Reshaping a nanobody against a DUF6504 protein

The target is a bacterial DUF6504 domain-containing protein: MDYEKIDVVCHSGYRANERPVAFVHQGRGWEVREIIDRWCEGSLDSTRPEINYFKVRTQEGRVFLLRYLSLFDAWSVHVP

The starting binder is a nanobody, numbered sequentially along its chain: QVQLQESGGGLVQAGGSLRLSCVASGRLSSNSLNVWFRQAPGKERKFVAAISSRATFYAESVKGRFTISRDNAKNTVHLQMNSLKPEDTAVYYCHSYDKGTRRDYWGKGTQVTVSS

Co-folded model of the target and the binder:
Amino acid sequence: MDYEKIDVVCHSGYRANERPVAFVHQGRGWEVREIIDRWCEGSLDSTRPEINYFKVRTQEGRVFLLRYLSLFDAWSVHVP
Amino acid sequence: QVQLQESGGGLVQAGGSLRLSCVASGRLSSNSLNVWFRQAPGKERKFVAAISSRATFYAESVKGRFTISRDNAKNTVHLQMNSLKPEDTAVYYCHSYDKGTRRDYWGKGTQVTVSS
Repeated sequence: MDYEKIDVVCHSGYRANERPVAFVHQGRGWEVREIIDRWCEGSLDSTRPEINYFKVRTQEGRVFLLRYLSLFDAWSVHVP
Repeated sequence: QVQLQESGGGLVQAGGSLRLSCVASGRLSSNSLNVWFRQAPGKERKFVAAISSRATFYAESVKGRFTISRDNAKNTVHLQMNSLKPEDTAVYYCHSYDKGTRRDYWGKGTQVTVSS
């Protein structure tokens, strides 16, 4: 299950708790139309780093799963 | 601390062009993400264009008409706006995110008004 690093534009800036509005993947920009789902993984006892997931639909109708790893300040997209 | 200052806004007739500039007063990392947003009166702020070290990308409403670019030597990001339409009327905001410091920087905005 692979993720590729991407650049993400967020509504209020480049932060995990803000909704993504655009991203660049494989040399192509995608504009987010809506966030279908979002959730967080991580332990409240701090044994695992916090990961924020965003399932998004683009203006073209494509669905992508994005994640933000707060420990690394990094966005990635799931590659099937 | 980085401060951003937009310039180049103004009044222009439909079909005209404007070139916006955003100058940073401090060093911006080559890894920073630089974005233009715009906000029309009474509406949400909306994404216009972005540039990173890897690529550029644009909102659908401006593709083919607007071009974002960056001049690292001058710490400046530009937005070339061609074939302007009245619906492009808005305050345009420059934004920069520095991954090294995890800080967001915003300019105060520059007004663009497109008359028919």

The site spans target strands carrying D7, V9, A22, V24 and E31, nearby loops, and a short helix beside D73. Every structure and binding outcome here is a computational prediction, with no assay behind it. Each trial mutates the binder and is compared with the reference, the best design so far.

1. Which way does Y97R shift affinity, given that Y97 in CDR3 packs against target Y14 and hydrogen-bonds to D73? Upward: predicted affinity rises, and this becomes the reference. R97 touches target N17 and forms a salt bridge with D73, suggesting that this acidic spot suits a positive charge.

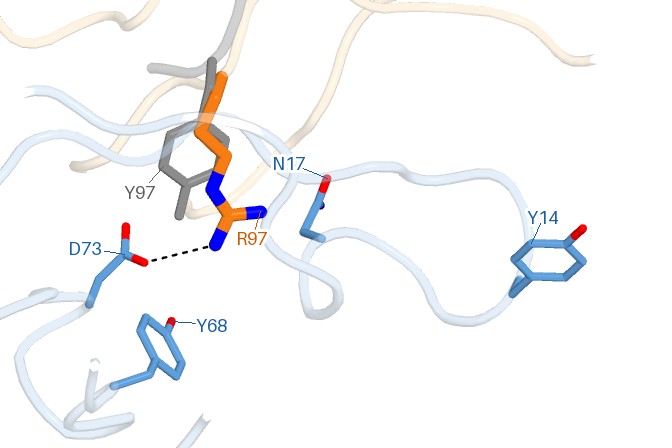
Y97R near target Y14, N17 and D73, with the old side chain gray, the new one orange and target residues blue. Throughout, dashed lines are the polar contacts of just the one model drawn; the text goes by what most predictions agree on, which may be fewer bonds.

2. Do R97F, R102G and D104H improve recognition? R97 pairs with target D73, R102 hydrogen-bonds to the target backbone at S70 and L71, and D104 has no steady partner. No, predicted recognition is far worse, and no reliable bound structure emerges. Removing both arginines near D73 is a plausible cause, though the mutations are not separated.

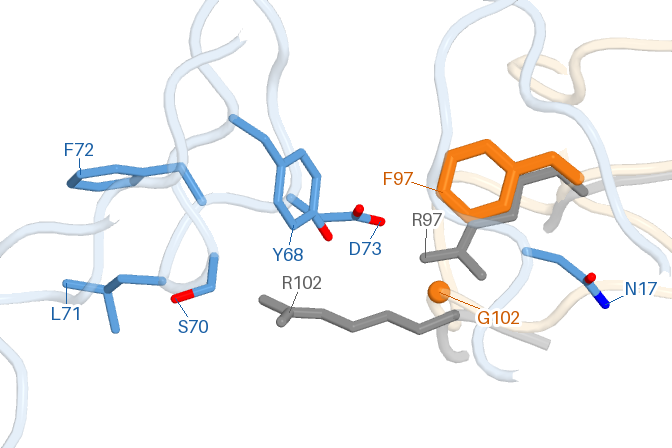
R97F and R102G near target S70, L71 and D73.

3. Do S52N, R54D and D104T make a stronger, weaker or unchanged binder? In CDR2, S52 hydrogen-bonds to target D7 and R54 grazes K5 to D7, while D104 lacks a stable contact. A much weaker one is predicted, with no dependable placement on the target. Repulsion between D54 and target D7 may contribute.

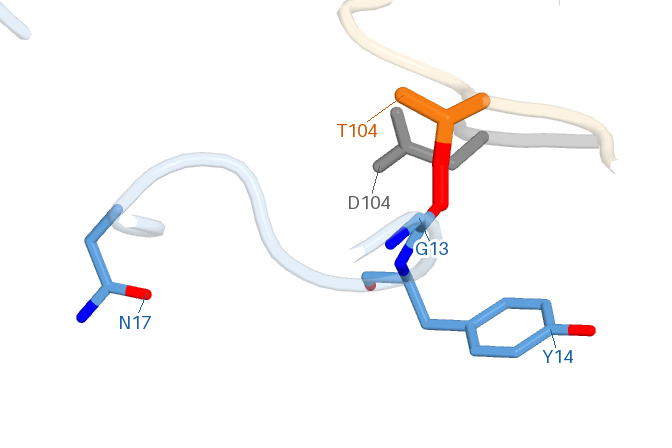
D104T near target G13, Y14 and N17.

4. How does F57V affect recognition, when F57 in CDR2 lies against target V9, A22, F23 and V24? Predicted recognition improves, and the mutation is kept. V57 meets target A22, G29 and W30, while binder F47, A55 and K63 gain contacts with target E31, G27 and E60, respectively. The smaller side chain probably lets this face settle closer.

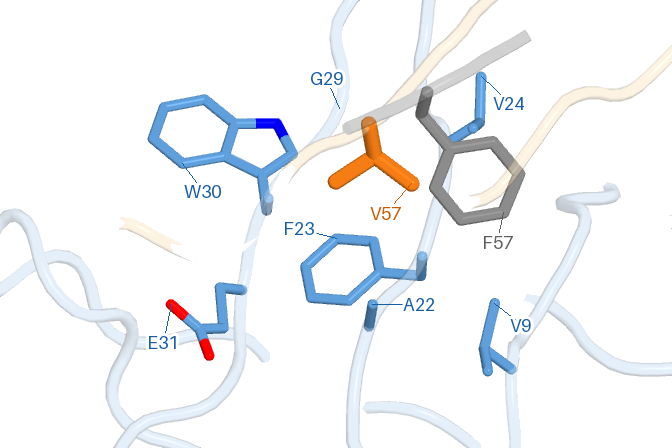
F57V among target A22, V24, G29 and W30.

5. What happens to binding with A55S and R97K? A55 rests on target V24 and G27, and R97 now bridges to target E18 and D73. Predicted binding stays about level, so the reference stands. S55 keeps V24 and K97 keeps D73, although binder R54 loses a salt bridge to target D7. Similar size and preserved charge may explain the tolerance.

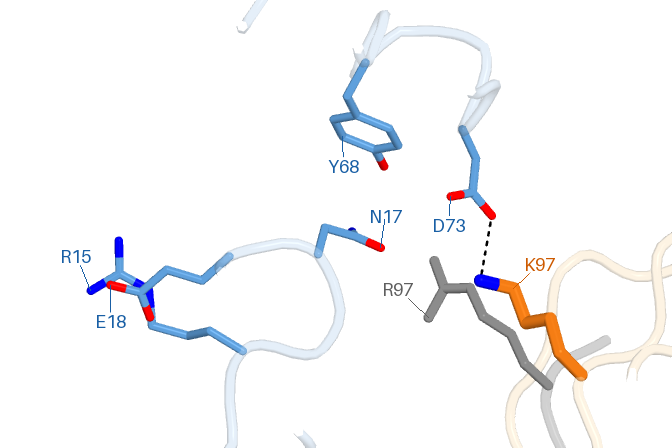
R97K near target E18 and D73.

6. Does binding rise when R97K alone replaces the arginine paired with target E18 and D73? No, it stays roughly flat in the prediction. K97 now packs on target Y14 without either salt bridge, and R54 again loses its own. Positive charge in this area may matter more than any exact pairing.

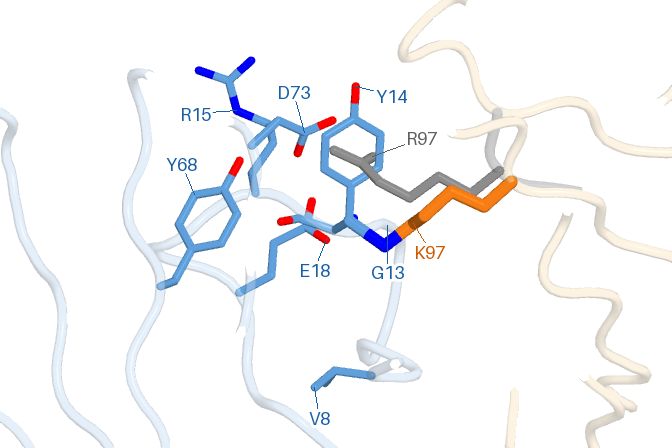
R97K near target Y14, E18 and D73.

7. Where do R54H and A55S move affinity, with R54 paired to target D7 and A55 touching V24 and G27? In neither direction: expected affinity is about the same. H54 has no lasting contact and S55 retains V24, so the salt bridge from position 54 appears dispensable.

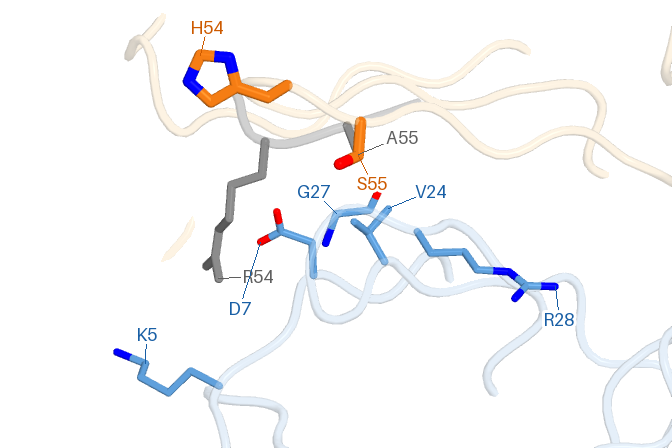
R54H and A55S near target D7, V24 and G27.

8. Is recognition better with L33D and R97E, replacing a CDR1 leucine on target V9 and the arginine at target E18 and D73? No, predicted recognition worsens sharply, leaving no trustworthy complex. One acid would face a hydrophobic side chain and the other would face fellow acids. Either could be responsible.

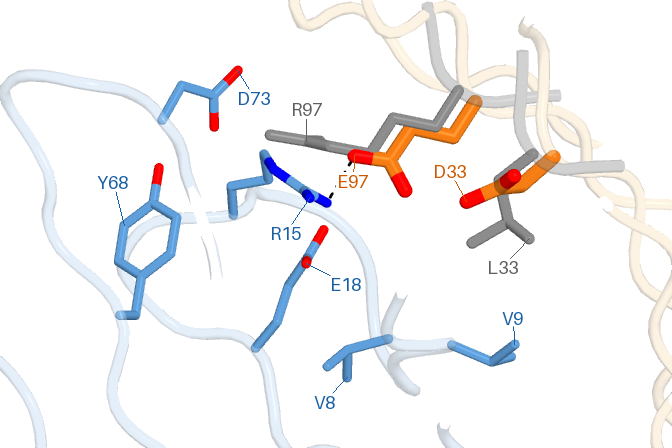
L33D and R97E near target V9, E18 and D73.

9. Is the binder stronger, weaker or unchanged after A50Q, at a CDR2 alanine that just brushes target V9? Weaker, by prediction. Q50 packs on V9, but binder A55 loses target G27 and V57 loses target A22. The longer, polar side chain seems to crowd its neighbors off their contacts.

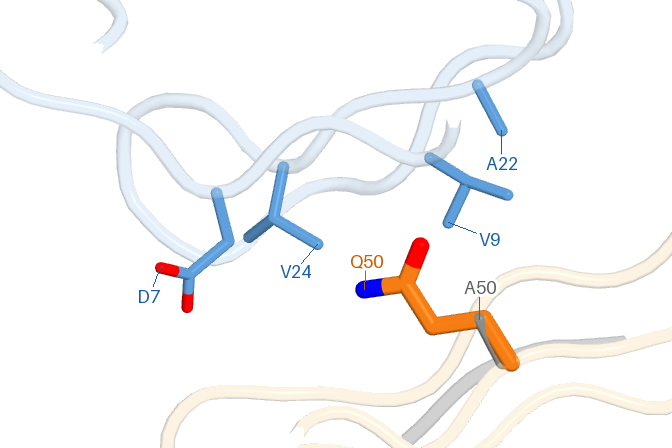
A50Q near target V9, A22 and V24.

10. What do V57Y and D104N do to recognition? V57 sits on target A22, G29 and W30, while D104 touches target G13 and lies near the like-charged E18. Predicted recognition suffers greatly. Y57 hydrogen-bonds to target D7 and packs on F23 and V24, N104 makes only glancing contact, and binder A55 and K63 lose their partners. A bulky ring may undo the fit that valine allowed.

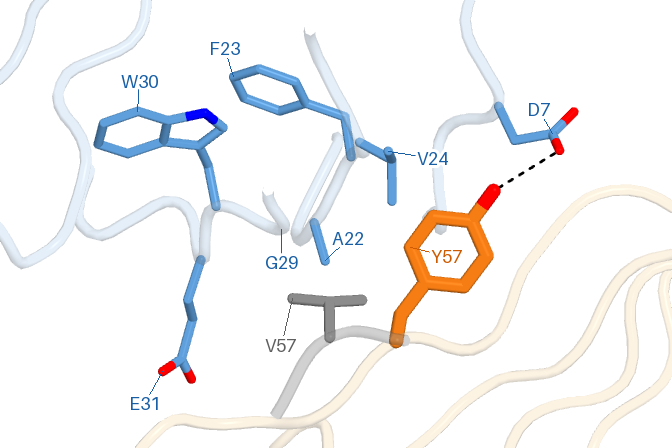
V57Y among target D7, A22, F23 and V24.

11. What becomes of binding with S52T and G100D, where S52 hydrogen-bonds to target D7 and G100 in CDR3 has no regular contact? Predicted binding increases, and both are carried forward. T52 packs against D7, D100 still finds no steady partner, and R54 loses its salt bridge. Threonine's extra methyl may help, but the contacts do not clearly explain the gain.

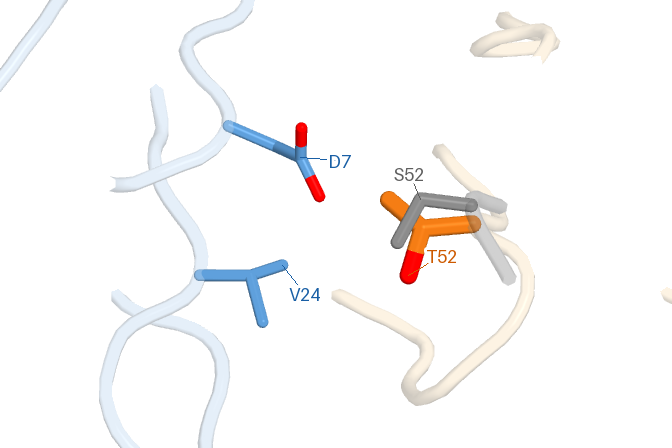
S52T near target D7 and V24.

12. Does binding rise after L33I, A55G and D104N? L33 packs on target V9, A55 rests on target V24 and G27, and D104 currently holds no firm contact. Yes, it is predicted to rise, and all three join the reference. I33 shifts to target D7, while G55 and N104 scarcely touch the target. Binder T52 gains a hydrogen bond to D7 and R54 packs on target K5 and I6, although R102 loses bonds to target F72 and D73. CDR2 may be seating better, but no single mutation can be credited. Since D104N is tolerated here, V57Y is the likelier cause of the drop in trial 10.

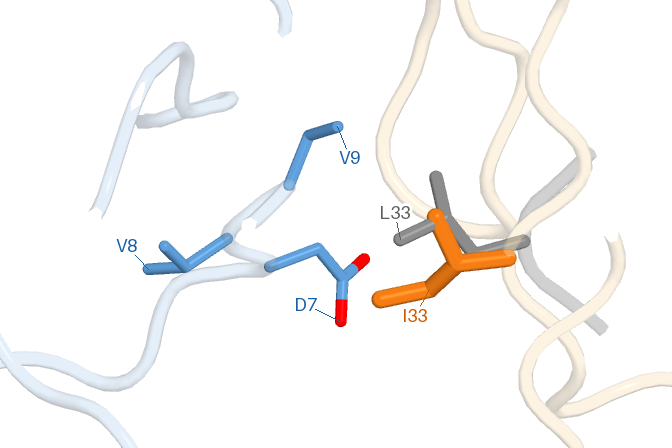
L33I near target D7, V8 and V9.

13. Which way does R54Q take affinity, now that R54 lies along target K5, I6, D7 and V24 and bridges to D7? Neither way: predicted affinity holds about steady. Q54 keeps D7 and V24 and adds a backbone hydrogen bond with target G27, perhaps offsetting the lost charge.

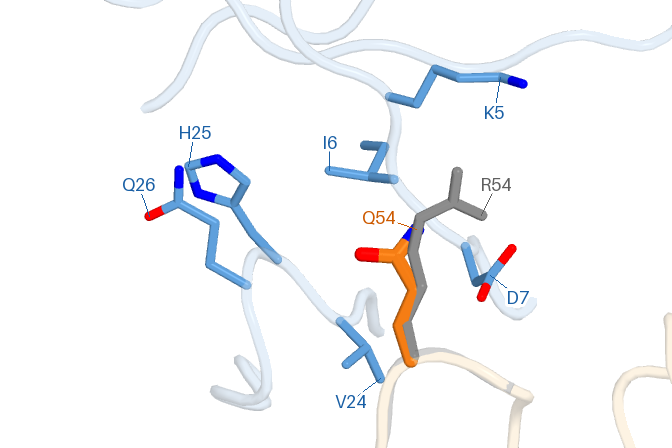
R54Q near target K5, D7 and V24.

14. Does R54L, replacing that same arginine and its bridge to target D7, improve recognition? No, modelled recognition is essentially unaffected. L54 packs on target I6, D7 and V24 and makes the same backbone bond with G27. Several uncharged side chains seem to serve here.

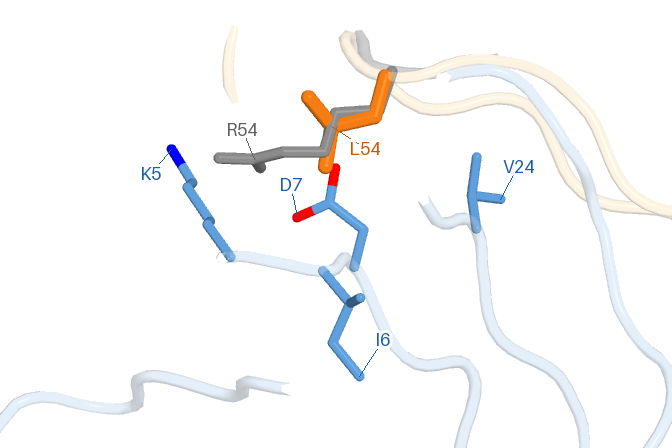
R54L near target I6, D7 and V24.

15. Does I33V, shortening the side chain that rests on target D7, give a stronger, weaker or similar binder? A similar one is predicted. V33 only skims target D7 to V9, so close packing here seems unnecessary if the residue stays hydrophobic.

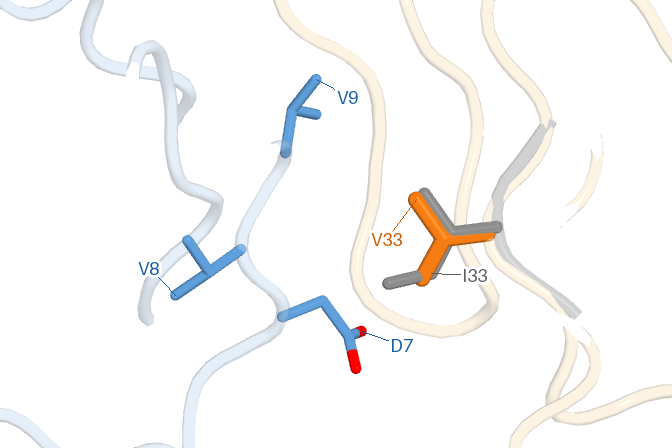
I33V near target D7, V8 and V9.

16. How does recognition respond to T52L and N104Y, when T52 hydrogen-bonds to target D7 and N104 grazes target A16? It suffers in the prediction. L52 packs on target D7, V9, F23 and V24, while Y104 finds no stable partner. Binder S53 takes over hydrogen bonding to D7, but R54 loses its packing on target K5 to D7. Leucine's bulk may displace the loop, though N104Y could share the blame.

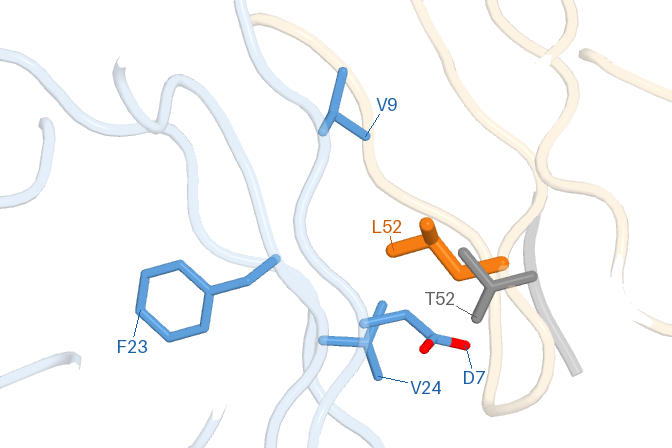
T52L among target D7, V9, F23 and V24.

17. What happens to binding with I33N and G55E, where I33 touches target D7 and G55 lies lightly against target V24? Predicted binding falls steeply. N33 hardly reaches target V8, E55 packs on target V24 and G27, and binder R54 again loses its packing on target K5 to D7. A polar residue at 33, a large acid at 55, or both may unsettle the fit.

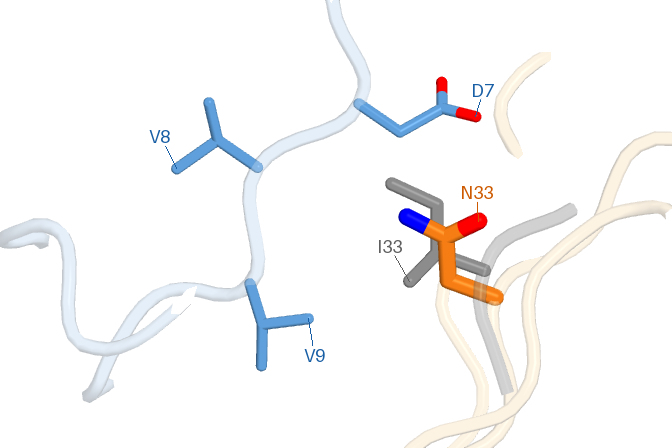
I33N near target D7, V8 and V9.

The best design overall comes from trial 12 and carries L33I, S52T, A55G, F57V, Y97R, G100D and D104N. It is predicted to bind far better than the start, with a confidently modelled interface: QVQLQESGGGLVQAGGSLRLSCVASGRLSSNSINVWFRQAPGKERKFVAAITSRGTVYAESVKGRFTISRDNAKNTVHLQMNSLKPEDTAVYYCHSRDKDTRRNYWGKGTQVTVSS

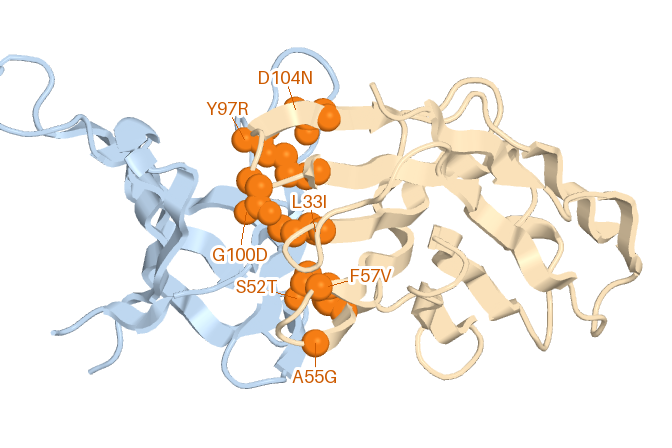
The final complex, with the target pale blue, the binder pale orange and side chains that differ from the start as orange spheres.

What does this target want from a binder? The predictions favor hydrophobic cover over target V9, A22 and V24, supplied by binder V35, F47 and V57, with compact valine preferred to an aromatic at 57. They favor arginine or lysine at 97 near target D73, alongside R102 at the helix backbone. Around target D7, which also pairs with binder K99, they favor a small hydroxyl-bearing residue at 52 and an aliphatic one at 33. Positions 50 and 55 appear best kept small, while 54 accepts arginine, histidine, glutamine or leucine. They disfavor glutamine at 50 and, on evidence from combined mutations only, acids at 54, 55 or 97, polar residues at 33, bulk at 52 and the loss of both arginines near target D73.